The target is a helix-turn-helix transcriptional regulator from Azospirillaceae, possibly a single domain of it, and the binder is an antibody Fv.

Target sequence: MTVTLTFREAECLRLLAEGEGVKHIAFELGIKPKSVDAYLLRARRKLGAKTSTHAVAVAMSMGLLKP

Starting design: VH: QVQLVQSGAEVKKPGSSVKVSCKASGYTFTDYQINWVRQAPGQGLEWMGRILPDSGSTDYNGKFKGRVTITADKSTSTAYMELSSLRSEDTAVYYCARLYDPDYYFDYWGQGTLVTVSS VL: DIVMTQTPLSLPVTPGEPASISCRSSKSLVFLPGVTALYWYLQKPGQSPQLLIYQVSNRLSGVPDRFSGSGSGTDFTLKISRVEAEDVGVYYCAQALSRPETFGGGTKVEIK

This is the structural model for those sequences.
């Protein structure tokens, strides 16, 4: 496995996997909602996923995230 | 060219308050967090809190909760840190720093503001 | 809070010789596999801190390749392969895994 997420990409993906929405993620991290969208887009592209929800499932199957 | 320029040194008595300013230039002020970190003489670094100027969203180190207030003025591109009920152990150099968000590190720092608390 | 412990506190070095700084965290800094929230800053005499290395081993652009970071979990090392006079200052490790972000106590590198 050679997927390299930035710290923010990893944080956004983790929080999404925990069931948090984009606005809440943005508030918690102190960043703009558009930044969260951009990080999730970059993360899903790195994981070869079609959507951010798909990216969570891919990351779990790869052992990057645990339920 | 990114710069963070802080207000000058201050001497304060115990029990008073201090407000340090941090004027940003060379970038879009509202797009980046400003974080505050202090350093007591001969000591290490201590994170105090941060603000996203766009929304005014703040978060604080619980060690300082109730004594620190961080604000930003978008019209002047200036962040402020106010520390109240000062004690001698609050004597330190106070830094503002900009967060490089994607990799979460402080990429530009102000020059530091010495606050001396003595009777 | 995550406690960051650096050793040594003081590190006198002969120019041209290697230096090694250790940082230990009270809790694993692994956020995800391949994403570890450990950073190294240098504060040169009379200056504000500056980033050297982010996420364990990534050198910031402009940082000489004589600086390298390594480690995993709770144990991390910054190495300088050949110390130069401009490398003097206090080195801090830092974590960003959980709030509040915390720093190690610092390692003062100086020429002996």

Heavy- and light-chain residues carry the prefixes H: and L:, target residues have none, and numbering is sequential along each chain. All structures and outcomes are computed predictions, without experimental support.

In the starting design, CDR-H1 and CDR-H2 meet the target loop around G30. H:D31 forms a salt bridge with K32, H:D54 lies against that lysine, H:Q33 hydrogen-bonds to the backbone of L29 and G30, and H:L52 rests on G30 and I31. CDR-H3 engages T6, F7, R8 and Y39, with a salt bridge between H:D101 and R8. The light chain covers the helical face from F7 to R14 and reaches the loop residues L64 and L65.

## Design 1: H:Q33S and H:R50L

H:Q33S with H:R50L is expected to weaken the complex greatly. No reliable pose emerges, so the new contacts are unknown. Serine is probably too short to reach the L29 and G30 backbone as glutamine does, while leucine removes a positive charge at the edge of F27 to G30. Either replacement could be responsible.

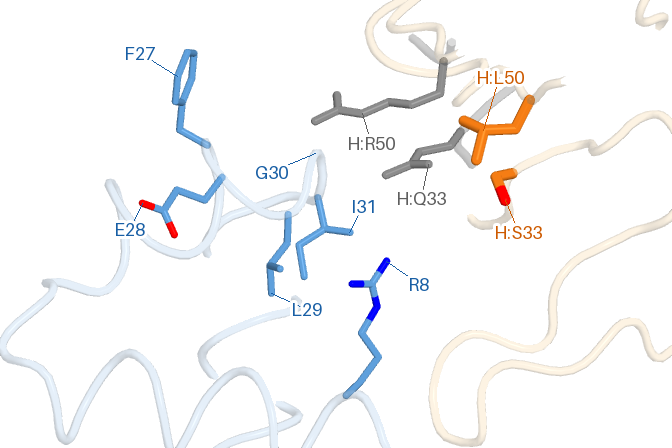
H:Q33S and H:R50L near target residues F27 to I31, with old side chains gray, new ones orange and target residues blue. Dashes in these pictures mark polar contacts in a single prediction; the text counts only contacts that most of the models share.

## Design 2: H:Q33E and H:D103G

The variant carrying H:Q33E and H:D103G seemingly has far lower predicted affinity than the working design, still the starting one. Its placement on the target is also uncertain. Glutamate has the shape of glutamine but cannot donate hydrogen bonds to backbone carbonyls. H:D103 only grazes T6 and F7, though glycine there might loosen CDR-H3.

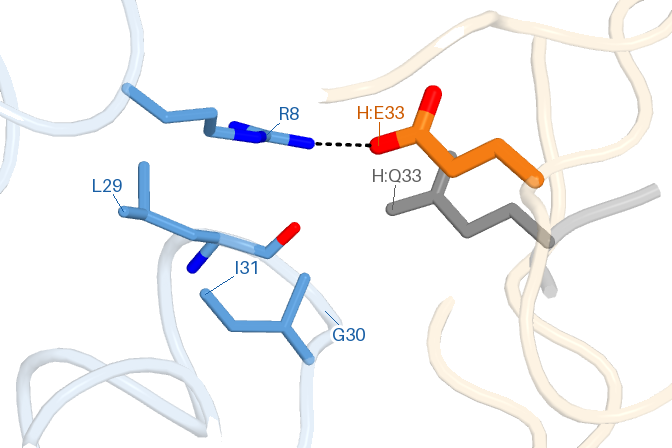
H:Q33E near target residues R8, L29, G30 and I31.

## Design 3: H:D103Q

Once the binder acquires H:D103Q, the complex is predicted to be more stable. Where aspartate hardly meets the target, glutamine lies against T6 and hydrogen-bonds to the F7 backbone. Its extra length and neutral amide appear to suit the start of this helix. This becomes the working design.

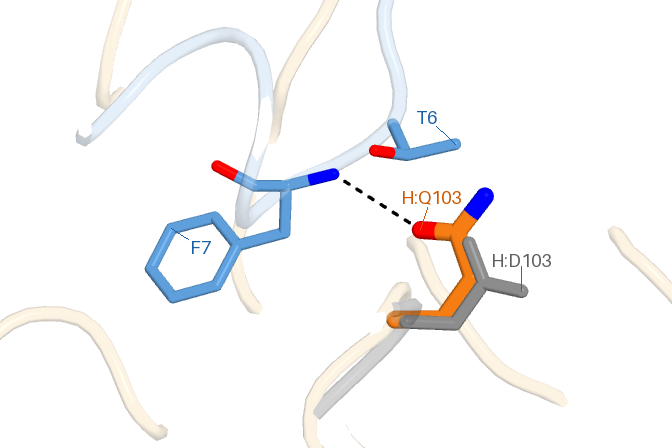
H:D103Q beside target residues T6 and F7.

## Design 4: H:P102N and L:F31I

With H:P102N and L:F31I in place, the binder is predicted to outperform the working design, and both are carried forward. Asparagine retains proline's backbone bonds to T6 and R8 and its packing with Y39. It adds side-chain hydrogen bonds to T6 and R42, along with backbone-mediated bonds to F7 and Y39.

The smaller L:I31 keeps F7 and A10 but gives up E11 and R14. Nearby, L:V35 trades F7 for L5, and L:A96 reaches F7. The richer polar network is a plausible source of the gain, although neither replacement is tested alone.

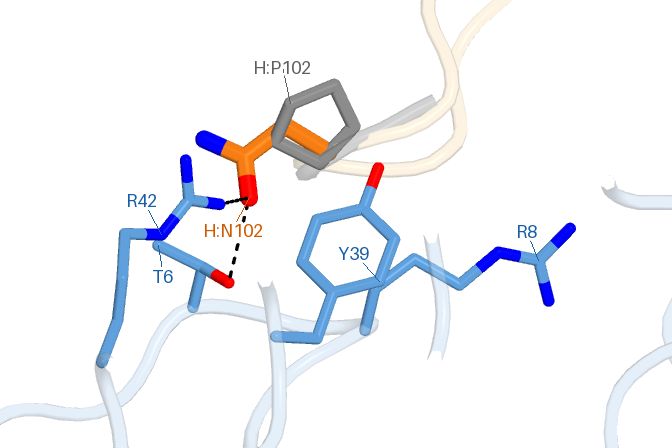
H:P102N among target residues T6, R8, Y39 and R42.

## Design 5: H:D54G and H:S57R

Introduced together, H:D54G and H:S57R reduce the predicted affinity. Arginine reaches F27, which serine only brushes, and bonds to its backbone, but glycine leaves K32. The H:D31 salt bridge, the H:Q33 bond to L29 and the H:L52 contact with I31 also disappear, and H:R50 comes close to the like-charged R8. A loosened hold on this loop probably outweighs the gain at F27.

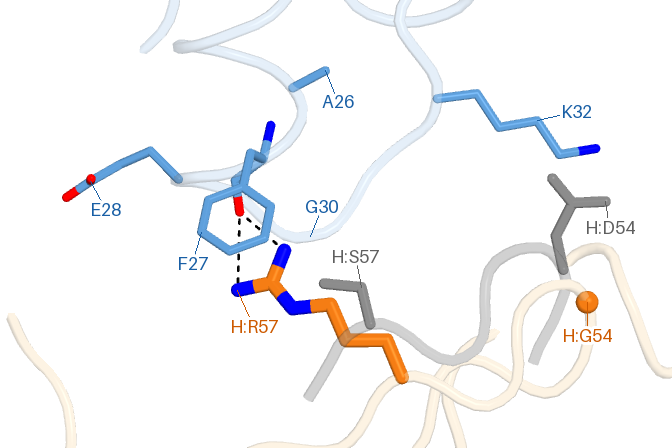
H:D54G and H:S57R near target residues F27, E28, G30 and K32.

## Design 6: H:Y104P and L:V30G

The combination of H:Y104P and L:V30G is expected to weaken the complex severely. Proline keeps F7 but loses tyrosine's contact with R8. H:D101 also loses its salt bridge to R8 and its hydrogen bond to Y39, suggesting that proline distorts CDR-H3. New backbone bonds elsewhere apparently cannot compensate. Neither residue at L:30 makes a lasting target contact, so any effect there is probably indirect.

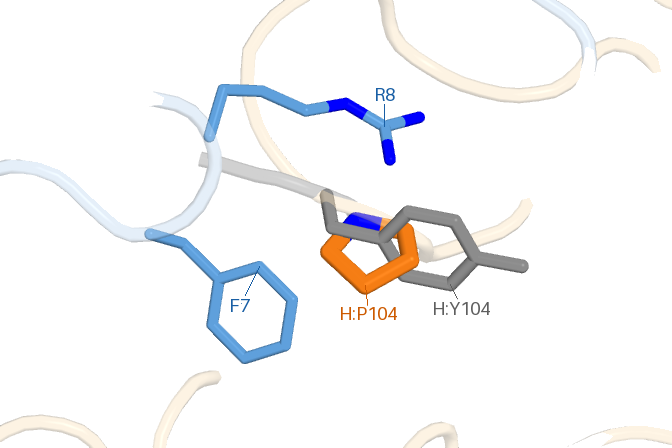
H:Y104P beside target residues F7 and R8.

## Design 7: H:D54M and L:R99S

The H:D54M, L:R99S variant appears to have much lower predicted affinity than the working design. Methionine still lies against K32 but offers it no negative charge. Serine loses the hydrogen bond that L:R99, in CDR-L3, makes to the E28 backbone. Both losses may contribute, though the modest contact changes do not fully explain the size of the drop.

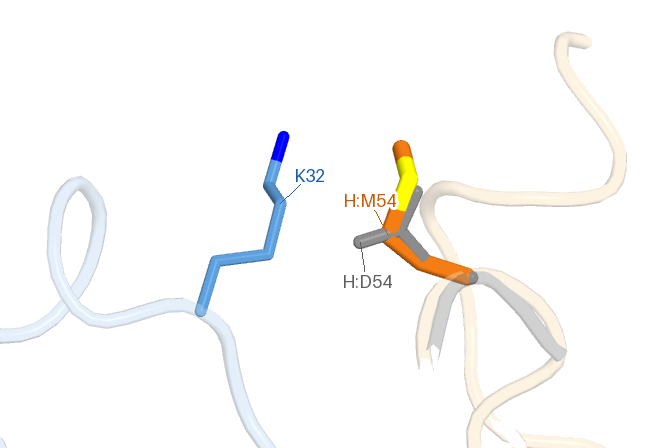
H:D54M beside target residue K32.

## Design 8: H:Y104W

If the binder acquires H:Y104W, the modelled complex is less stable. Tyrosine contacts both F7 and R8, whereas tryptophan, like proline before it, keeps only F7. This single replacement suggests that fitting against both residues matters more than ring size.

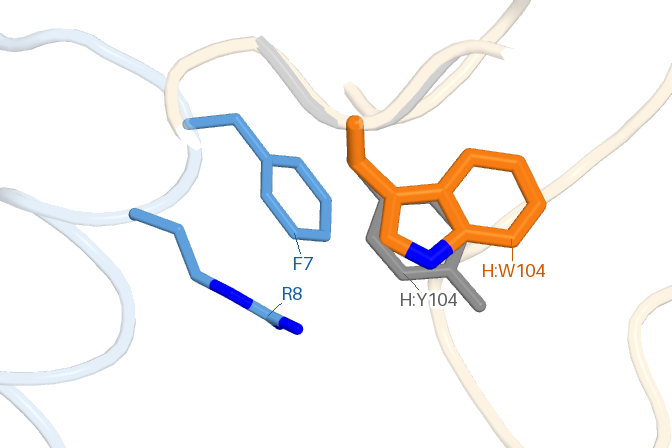
H:Y104W beside target residues F7 and R8.

## Design 9: L:L32F

With L:L32F in place, the binder roughly matches the working design in predicted binding. Phenylalanine keeps leucine's contacts with A10 and L65 and extends to L5 and L64. This nonpolar patch seems to accept either side chain without rewarding the larger one, and leucine is retained.

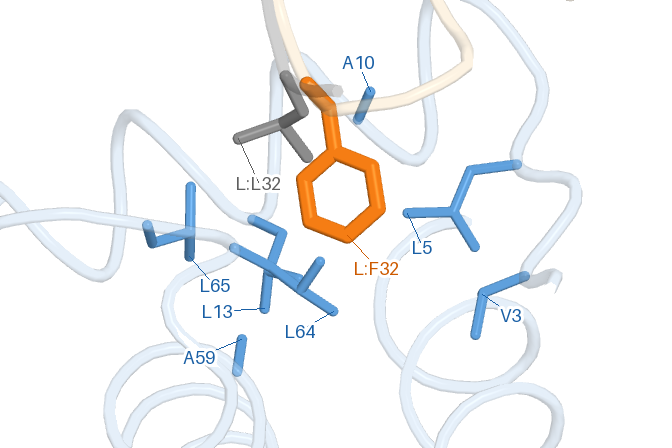
L:L32F among target residues L5, A10, L64 and L65.

## Design 10: H:D31T and H:D54N

Introducing H:D31T and H:D54N sharply compromises the predicted affinity. Threonine loses the salt bridge and scarcely reaches K32, while asparagine preserves the packing of H:D54 without its charge. Since both carboxylates beside the lysine are removed, the result points to a need for negative charge here, without showing how much each contributes.

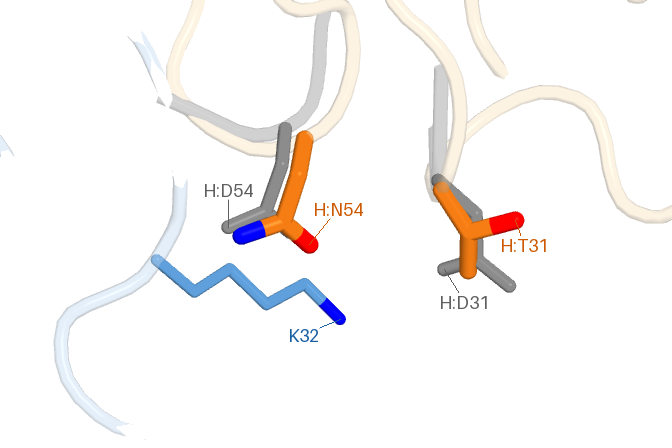
H:D31T and H:D54N around target residue K32.

## Design 11: H:D31N and H:L52R

H:D31N with H:L52R is expected to leave the complex far weaker. Asparagine loses contact with K32, although H:D54 takes over the salt bridge. Arginine retains leucine's packing with G30 and I31 and bonds to the I31 backbone, while H:Q33 loses its bond to L29. Removing an acid and adding a base near K32 may cost more than the new bonds return.

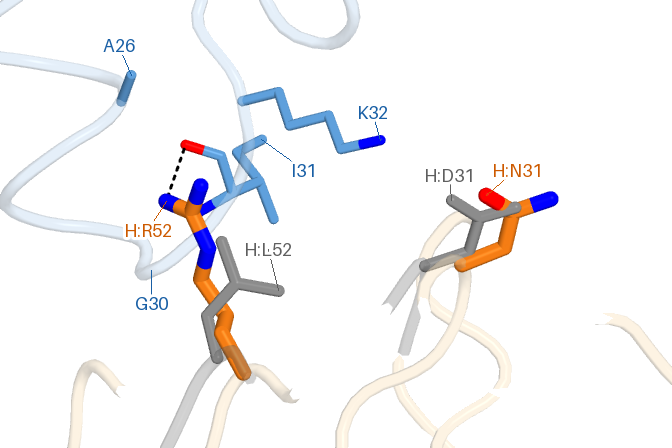
H:D31N and H:L52R near target residues G30, I31 and K32.

## Design 12: H:L52Y and L:V35G

Compared with the working design, the H:L52Y, L:V35G variant has seemingly much lower affinity in the prediction. Tyrosine keeps G30 and I31 and also reaches K32. Glycine abandons valine's packing with L5 and A10, while its neighbours L:L32 and L:P33 pick up L64 and G63. The lost nonpolar cover is a likely cause, but a poor fit of tyrosine cannot be excluded.

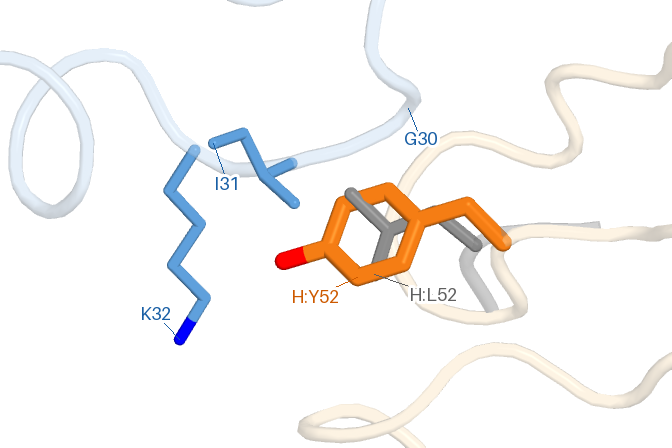
H:L52Y against target residues G30, I31 and K32.

## Design 13: H:N102L and L:I31R

Assuming the binder takes on H:N102L and L:I31R, the complex is predicted to lose stability. Leucine packs with T6, Y39 and R42 but cannot make asparagine's side-chain hydrogen bonds. Arginine leaves F7 and A10 for a salt bridge with E11, which also brings it near the positive R14. L:L32 loses L65 as well. Each replacement plausibly mismatches its site, one being nonpolar among polar partners and the other charged at a hydrophobic face.

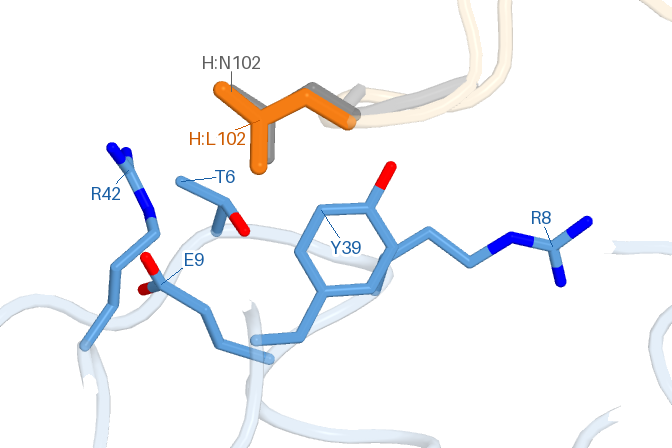
H:N102L among target residues T6, R8, Y39 and R42.

## Design 14: H:D54R and H:D101G

With H:D54R and H:D101G, the binder is predicted to fall far below the working design, and no dependable pose is obtained. Glycine removes the carboxylate that pairs with R8 and hydrogen-bonds to Y39. Arginine puts a positive charge at a position that previously faced K32. Charge complementarity probably suffers at both sites.

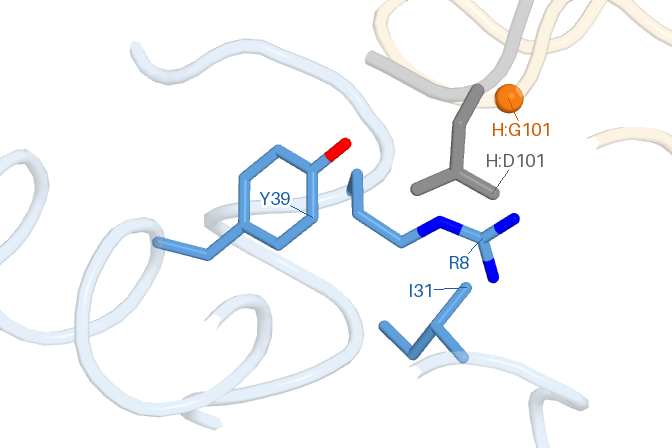
H:D101G near target residues R8, I31 and Y39.

## Design 15: L:P33A and L:Q55I

Introduced into the binder, L:P33A and L:Q55I improve the predicted affinity, and both are kept. Alanine preserves the packing with L64 and gains a backbone-to-backbone hydrogen bond to it, plausibly using the NH that proline lacks. In CDR-L2, glutamine by now only skims L5, T6 and F7, whereas isoleucine settles against F7. L:L32 also reaches L5. Either replacement, or both, may account for the gain.

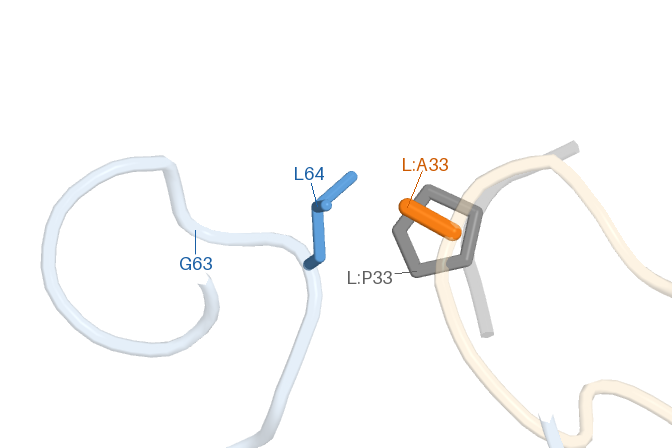
L:P33A beside target residues G63 and L64.

## Final design

Design 15 is the best overall, carrying H:P102N, H:D103Q, L:F31I, L:P33A and L:Q55I. Its predicted binding is far better than that of the starting design, and its interface is modelled with confidence.

Final sequence: VH: QVQLVQSGAEVKKPGSSVKVSCKASGYTFTDYQINWVRQAPGQGLEWMGRILPDSGSTDYNGKFKGRVTITADKSTSTAYMELSSLRSEDTAVYYCARLYDNQYYFDYWGQGTLVTVSS VL: DIVMTQTPLSLPVTPGEPASISCRSSKSLVILAGVTALYWYLQKPGQSPQLLIYIVSNRLSGVPDRFSGSGSGTDFTLKISRVEAEDVGVYYCAQALSRPETFGGGTKVEIK

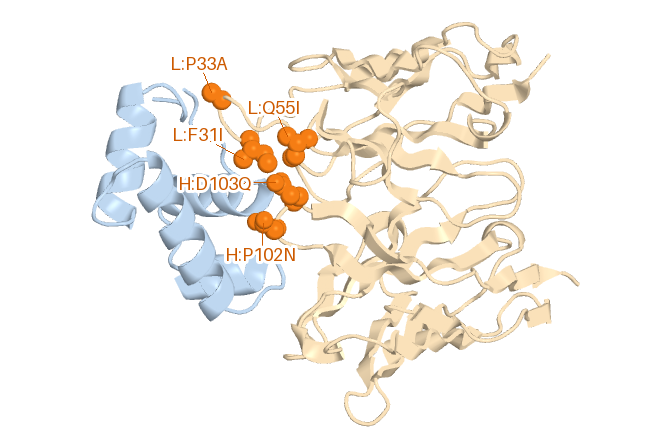
The whole final complex, with the target pale blue, the binder pale orange and side chains that differ from the start as orange spheres.

## What the target wants from a binder

Around T6, R8, Y39 and R42, the predictions favor a polar CDR-H3: an acid at H:101, amides at H:102 and H:103, and tyrosine at H:104 spanning F7 and R8. At the loop from G30 to K32, they favor keeping the acids H:D31 and H:D54, the hydrogen-bond donor H:Q33 and the nonpolar H:L52.

The surface formed by L5, F7, A10, L64 and L65 suits nonpolar light-chain residues: isoleucine at L:31 and L:55, leucine or phenylalanine at L:32, valine at L:35, and alanine at L:33, whose backbone can bond to L64.

The predictions disfavor removing acids or adding arginine near K32, stripping contacting side chains down to glycine, and losing the H:104 contact with R8. Extra bulk alone brings no predicted benefit where tested. Only the preferences at H:103, H:104 and L:32 rest on single replacements; the others are inferred from paired changes and modelled contacts.